Editing a minibinder against a peptidyl-prolyl cis-trans isomerase

Target, peptidyl-prolyl cis-trans isomerase: MFRGSWLVNSTAIIHTSVGDITVELFTEKMPITAGNFIRLAEEGFYNGLHFHRVIKDFMIQFGCPHSKDPSHPAAGTGQSPHGRIQDEHPEDAQFSNEPGTLSMANTGQPNSGGCQFFINTVHNHYLDWFSPGPSKHPVFGKVIDGMDVVSSIGNCATAPGDRPLEPIQVTSIEVEVAE

Starting binder: EEEEEEEEEEEEELLRAFKNYEIQLREIFDAFIYRLEYLINKGKSPEEIIKFIVDFLEFLAAFLEEFKEKLKKQ

This is the structural model for those sequences.
């Protein structure tokens, strides 16, 4: 079924070991990036993965398949089973990396987003794809409930390499697709 | 004793601001290096590569000014 136009945004509940995070997914304006997240979530790809990179006063990062083992030394380097997605930079949807927004992780190479994303805990404007800097991270959603859970994760104790000392697992992601 | 605690808290906030700035700079420089490598490996013109470098330096100058303004508010 072709999904070239979304009438309303979708929502998702991210069930974590420390609480639920409910997000709005910008499927109307960010169909490539938000659609990629939805596909991976509905396939169960994110089930059992852990937050693998947490930096206080910056962001919390998730989505690496190696993080199924929370102590995996290569967590952060895993890739999507569907390959990379095109950088989605729509001029009519310049969403800044504000606190609570979900943004696409990448390697710094163009069109290198895959399965990893992060949730901003402060305003990281220099990551905006429409800003002059080299970092280009498109925002594809925002937290609408559970920001206290996001903050709790963002303040957790970490080891060198920014790994949470106590593993924080996403057990499942429930998606309610609009239309 | 309360004044001493307030001064220690202000010093901790300042140190945290510099630590966060360091983190931001590492992310920015990593992105710059990887994008520069991409441009070189794809055989982009010297003009395009030089423009990317100049744009990055201008961005860094603006980013430093923004950080300086942030420190004045503390």
């Amino acid at each position: 079924m072709f999904r070239g136009s979304w009438l309303v945004n979708s929502t998702a509940i991210i069930h974590t070991s420390v609480g639920d995070i409910t997000v709005e997914l910008f499927t109307e304006k960010m169909p490539i990036t938000a659609g990629n997240f939805i596909r991976l979530a509905e396939e169960g790809f994110y089930n059992g993965l852990h937050f693998h990179r947490v930096i206080k006063d910056f962001m919390i990062q998730f989505g690496c398949p190696h993080s199924k083992d929370p102590s995996h030394p290569a967590a952060g380097t895993g890739q999507s089973p569907h390959g990379r997605i095109q950088d989605e930079h729509p001029e009519d949807a310049q969403f800044s990396n504000e606190p609570g927004t979900l943004s696409m992780a990448n390697t710094g190479q163009p069109n290198s987003g895959g399965c990893q994303f992060f949730i901003n805990t402060v305003h990281n404007h220099y990551l905006d794809w429409f800003s002059p800097g080299p970092s280009k991270h498109p925002v594809f959603g925002k937290v609408i409930d559970g920001m206290d859970v996001v903050s709790s994760i963002g303040n957790c104790a970490t080891a060198p390499g920014d790994r949470p000392l106590e593993p924080i697992q996403v057990t499942s992601i429930e998606v309610e697709v609009a239309e | 004793e309360e004044e001493e605690e307030e001064e220690e808290e202000e010093e901790e906030e300042l140190l945290r601001a510099f630590k966060n700035y360091e983190i931001q700079l590492r992310e920015i420089f990593d992105a710059f290096i990887y994008r520069l490598e991409y441009l070189i490996n794809k055989g982009k013109s010297p003009e395009e590569i030089i423009k990317f470098i100049v744009d990055f330096l201008e961005f860094l100058a603006a980013f430093l000014e923004e950080f300086k303004e942030k420190l004045k508010k503390q």

Every structure and binding outcome here is computed rather than measured.

1. Q: Is the binder with E27V, I28V, R35A and F63L higher, lower or unchanged in affinity? A: Predicted affinity is far lower. In the starting binder, our template, E27 on helix 1 forms a salt bridge with target R53, which valine cannot do. The other edits shorten side chains touching target Y126, P134 and P110. The candidate has no reliable placement, so explanations are inferences.

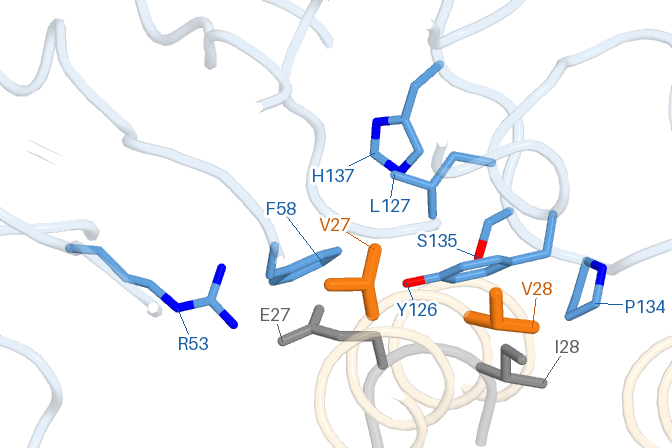
E27V and I28V overlaid on the template's pose, with old side chains gray, new ones orange and target residues, including R53 and Y126, blue. These views use one predicted model apiece and draw its polar contacts as dashes; only those that persist from model to model count as bonds in the text.

2. Q: Do R35Y and Y38W make the association less stable? A: Yes, it is modelled as less stable. Both original helix 1 residues touch target P110, and R35 hydrogen-bonds to the target's G108 backbone. Losing that bond may matter, though the new contacts are uncertain.

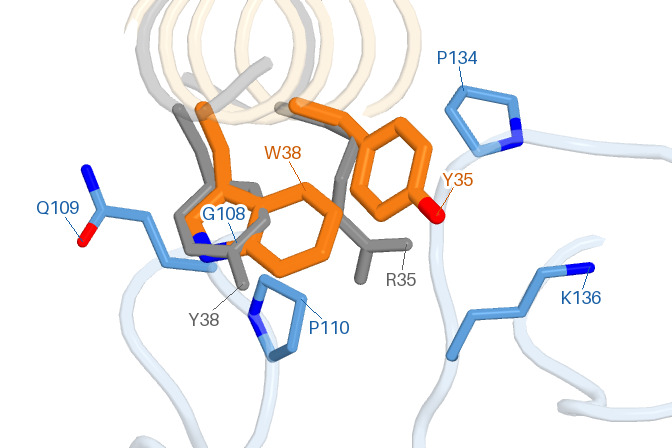
R35Y and Y38W beside target G108, Q109 and P110.

3. Q: Which way, if any, do Q24S, E27R, F32I and E37W move binding? A: Sharply downward in the prediction. No dependable complex emerges, but E27R would set a positive charge against target R53. Binder Q24 and F32 originally touch target Y126 and P134, respectively, while E37 has no steady partner.

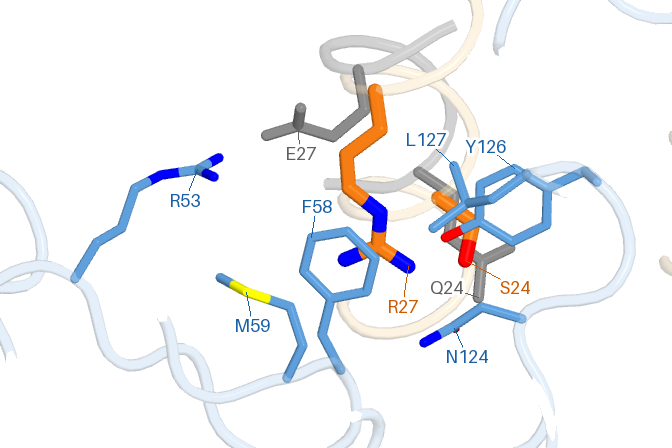
E27R and Q24S overlaid on the template's pose near target R53, F58 and Y126.

4. Q: What do E27Q and F52N mean for target engagement? A: Much weaker engagement is expected. Glutamine keeps roughly glutamate's shape without the charge that attracts target R53. On helix 2, F52N removes a ring lying against target P134. Either could contribute.

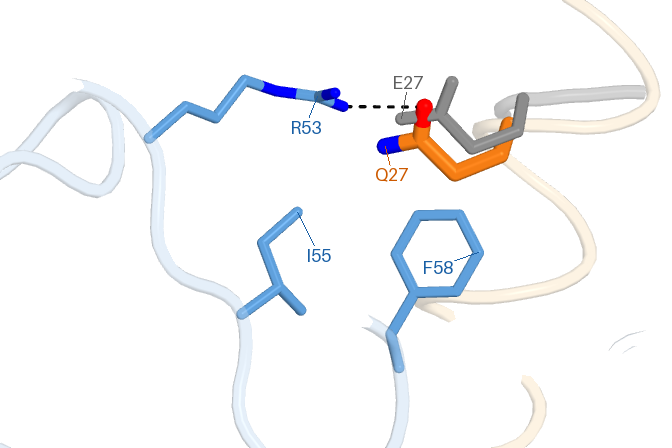
E27Q beside target R53, I55 and F58.

5. Q: Is the version with Q24F, E37Y, Y38F and F63P a better binder than the template? A: No, it is predicted to be far poorer. Binder F63 rests against target Y126. Proline removes that ring and, lacking a backbone amide hydrogen, may disrupt helix 2, though its effect is not isolated.

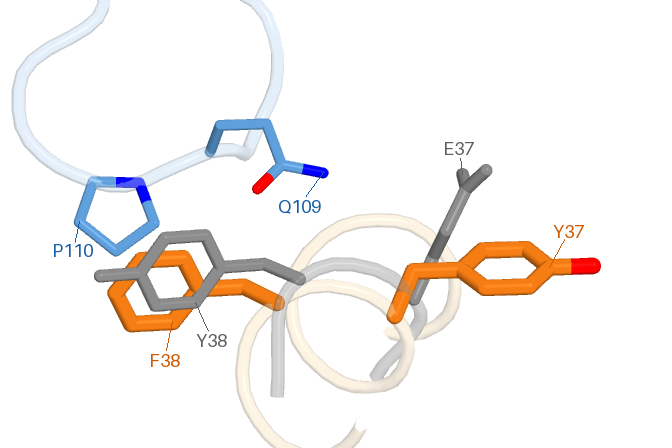
Y38F and E37Y with target Q109 and P110.

6. Q: After R16V, E27Q, A31F and E66Y, does the binder attach better? A: No, it is predicted to attach less well. Removing R16's positive charge near target K56 might help. However, the candidate also gives up the salt bridge, may crowd target P134 and S135 with F31, and replaces E66, which hydrogen-bonds to target H125.

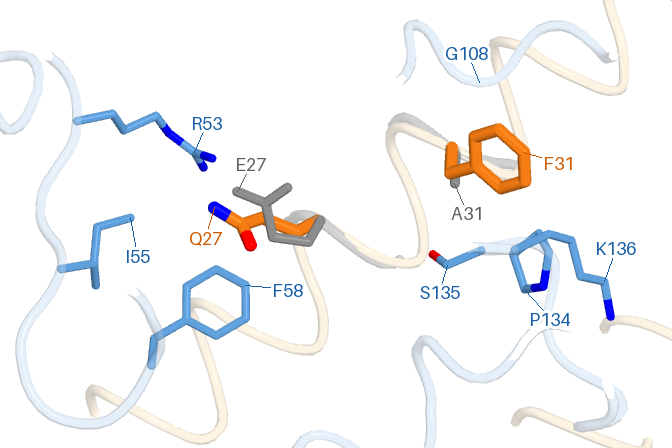
E27Q and A31F overlaid on the template's pose near target R53, P134 and S135.

7. Q: Do E27K, Y34F, R35L and E66A enhance affinity, reduce it or leave it alone? A: They greatly reduce computed affinity. Lysine probably repels target R53, while leucine and alanine cannot supply the side-chain hydrogen bonds to target G108 and H125.

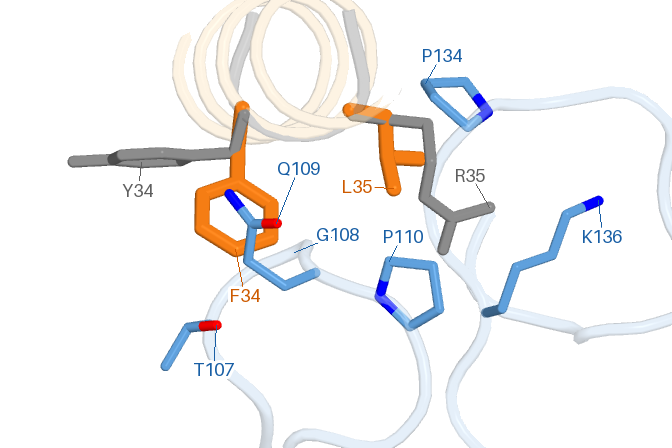
R35L and Y34F overlaid on the template's pose near target G108 and P110.

8. Q: Do E27A and F56A destabilize the association? A: Yes, predicted stability falls steeply. Binder E27 meets target R53 and F58, and binder F56 lies against target P134. Alanine is probably too small for either job, so both helices may lose their hold.

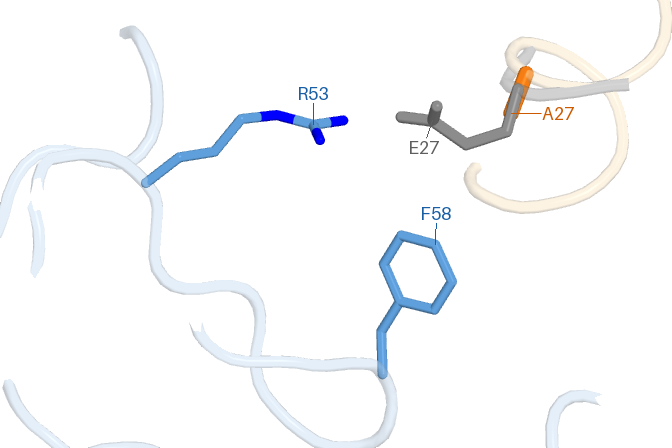
E27A overlaid on the template's pose near target R53 and F58.

9. Q: In what direction, if any, do A31D and E37D shift binding? A: Predicted binding stays about level. On helix 1, D31 keeps alanine's contacts with target P134 and S135 and adds hydrogen bonds to target S135 and H137. Position 37 still has no steady partner. The cost of stripping water from aspartate may offset the new bonds. The template is unchanged.

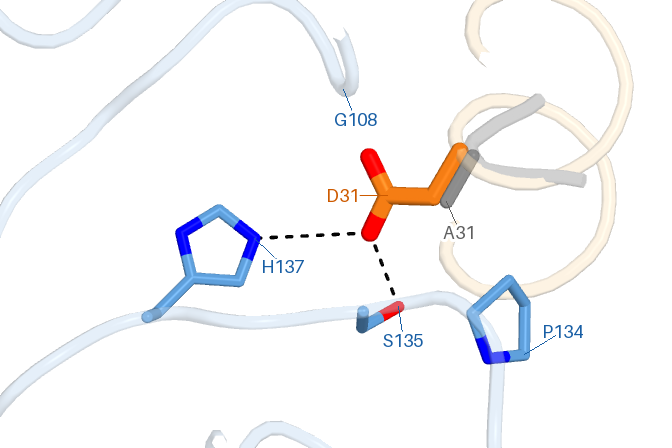
A31D beside target P134, S135 and H137.

10. Q: How do N20D and I28K affect engagement? A: It is expected to be much weaker. Binder N20 hydrogen-bonds to target D57, which aspartate may repel. Binder I28 sits against target Y126 and P134, a largely nonpolar spot that probably suits lysine poorly.

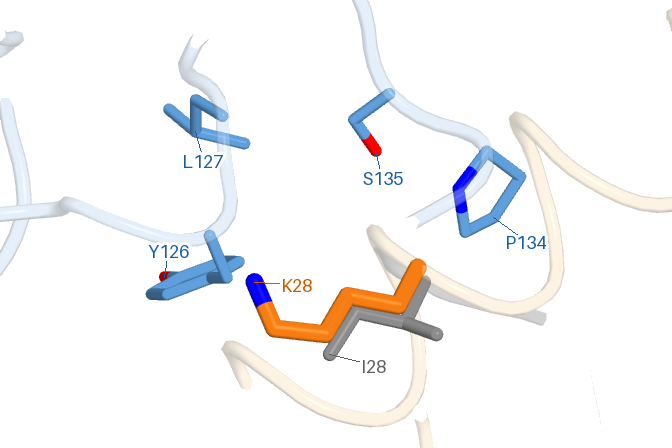
I28K overlaid on the template's pose near target Y126 and P134.

11. Q: Do E27Q, I28V, Y34F and F59I make a better binder? A: No, a far poorer one by prediction. The charge facing target R53 disappears again. On helix 2, F59 spans target Y126, P132, G133 and P134, a surface isoleucine may struggle to cover.

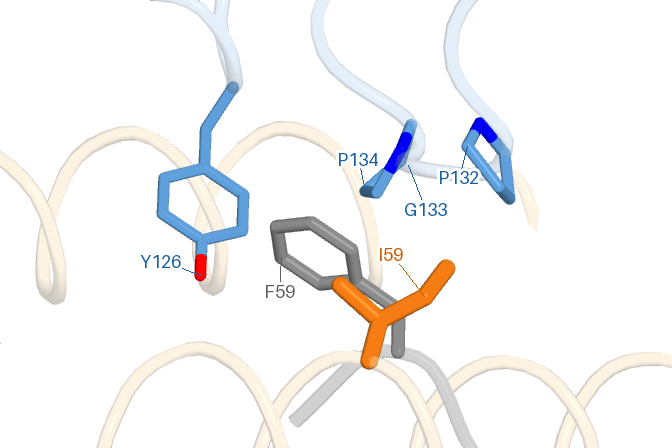
F59I beside target Y126, P132, G133 and P134.

12. Q: With F52G and F63L, does the binder attach better than before? A: No, modelled attachment is weaker. The edits remove rings touching target P134 and Y126, and flexible glycine may also loosen helix 2. Where this candidate sits is uncertain.

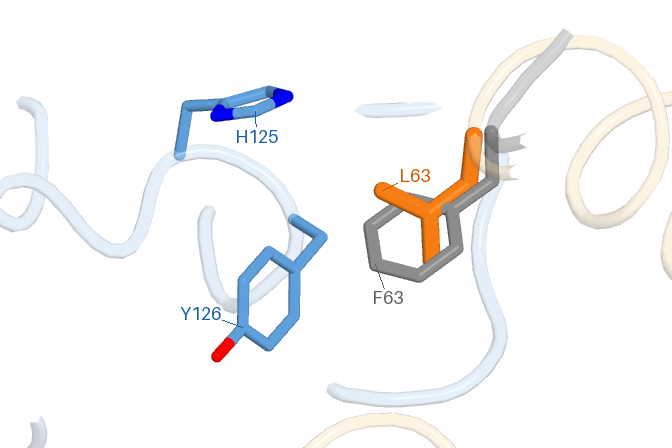
F63L beside target H125 and Y126.

13. Q: Is the combination of I28M, R35D, Y38V and E66N affinity-enhancing, affinity-reducing or neutral? A: Strongly affinity-reducing, as computed. Shorter side chains at binder positions 35 and 38 may fail to reach target G108 and P110. The other edits change the partners of target Y126 and H125, so the cause remains open.

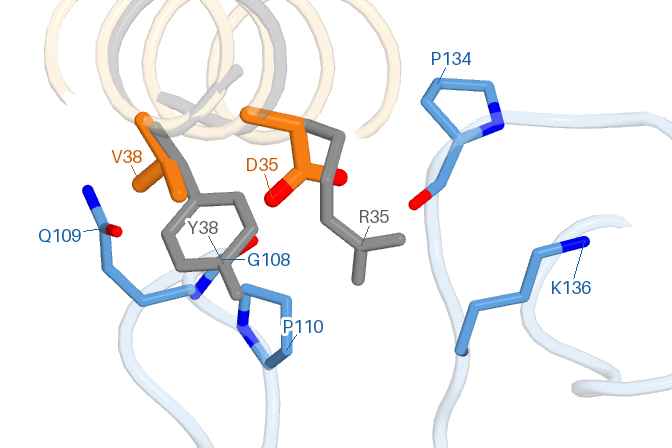
R35D and Y38V overlaid on the template's pose near target G108 and P110.

14. Q: Do I28V and Y34L make the association less stable? A: No, it is predicted to become more stable. Binder V28 keeps isoleucine's contact with target Y126 but loses P134, while L34 touches target G108 as tyrosine did. These contacts do not explain the gain. Both edits carry forward into the new template.

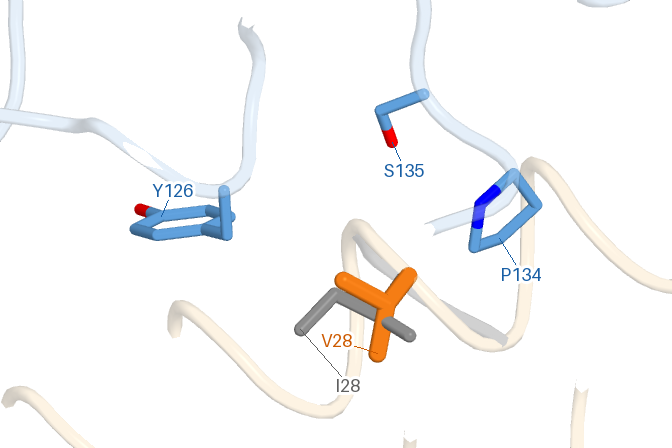
I28V beside target Y126, P134 and S135.

15. Q: Which way, if any, do V28I and F52K take binding? A: Far downward, by prediction. Binder I28 regains target P134. F52 only grazes that proline in the template, K52 finds no steady partner, and binder E66 loses its packing against target H125. Lysine may disturb the helices' arrangement, but the edits are not tested separately.

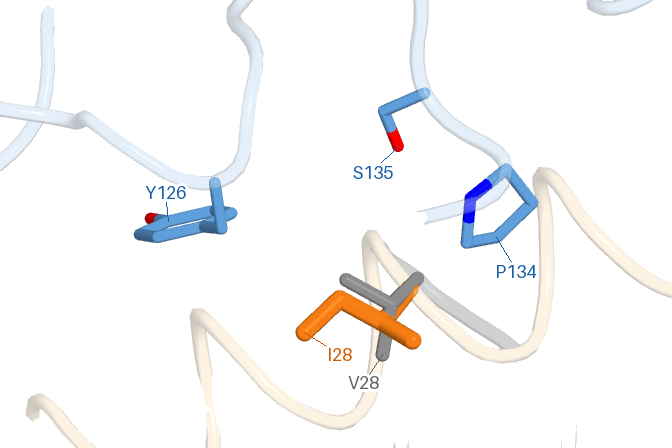
V28I beside target Y126, P134 and S135.

16. Q: What follows for engagement from F32Y and F59A? A: Much weaker predicted engagement. Both original rings touch target P134, with F59 also covering P132 and G133. Alanine probably leaves a gap, and tyrosine's hydroxyl may fit poorly, though the new arrangement is unresolved.

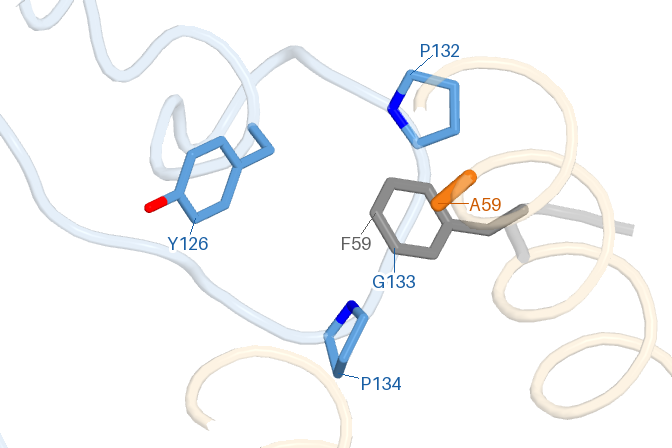
F59A beside target Y126, P132, G133 and P134.

17. Q: Is the version with N20D and F59L a better binder than the template? A: No, it is computed to be far poorer. Binder N20 now only brushes target K56 and D57, although added charge could still matter there. Leucine stays hydrophobic but lacks the flat face that F59 offers target P132, G133 and P134.

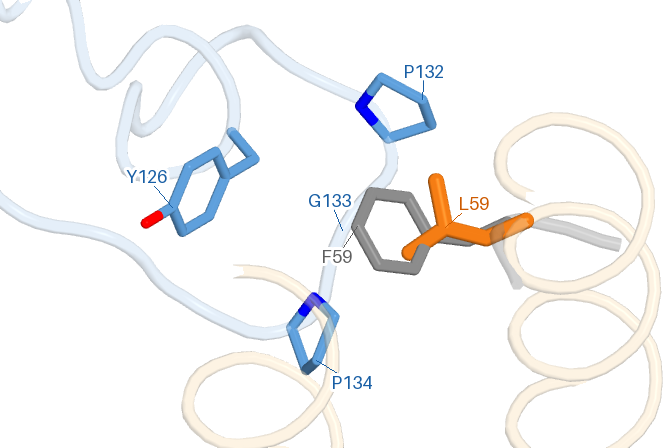
F59L beside target Y126, P132, G133 and P134.

18. Q: After Q24G, A31E, L34N and Y38W, does the binder attach better? A: Yes, predicted attachment is far better. Binder E31 trades alanine's contact with target P134 for G108 and H137, and hydrogen-bonds to S135 and H137. N34 swaps leucine's contact with target G108 for a hydrogen bond to the T107 backbone. W38 keeps tyrosine's contacts with target Q109 and P110, G24 retains little of glutamine's contact with target Y126, and binder V28 now reaches target P134. The new hydrogen bonds plausibly help, but no edit is isolated. All four carry forward.

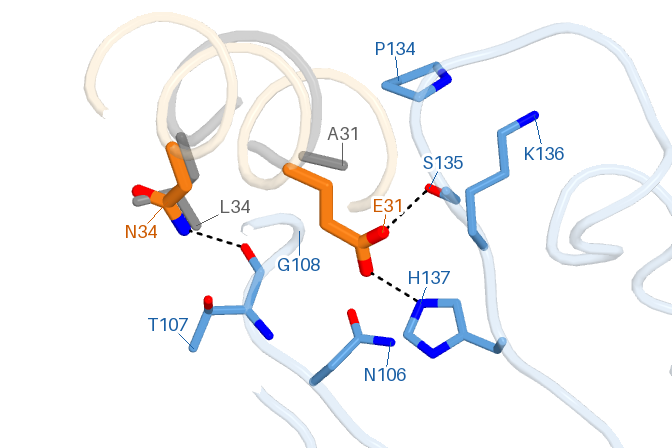
A31E and L34N beside target T107, G108, S135 and H137.

Candidate 18 is the best design overall. It carries Q24G, I28V, A31E, Y34N and Y38W relative to the start and is predicted to bind far better, with a confidently modelled interface.

Final binder: EEEEEEEEEEEEELLRAFKNYEIGLREVFDEFINRLEWLINKGKSPEEIIKFIVDFLEFLAAFLEEFKEKLKKQ

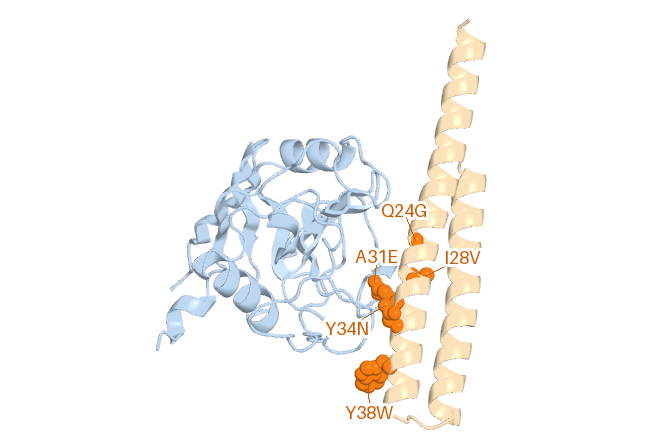
The final complex, with the target pale blue, the binder pale orange and side chains that differ from the start as orange spheres.

So what does this target want? On binder helix 1, the predictions favor glutamate at 27 facing target R53 and a compact hydrophobic residue at 28 against target Y126 and P134. The unedited I23 covers target I55 and F58. Further along, the favored combination is E31 bonding to target S135 and H137, N34 bonding to the target's T107 backbone, and R35 and W38 against target P110. Context matters: D31 bonds to the same partners in a candidate with no predicted gain, and V28 and W38 also appear in poorer candidates.

Around target Y126 and the P132 to P134 loop, the predictions favor keeping binder phenylalanines at 32, 52, 56, 59 and 63, with E66 reaching target H125. They argue against shrinking those rings, neutralizing or reversing E27, replacing R35, or introducing aspartate at 20 or lysine at 28 or 52. Every candidate combines edits, so each of these warnings is an inference from grouped changes.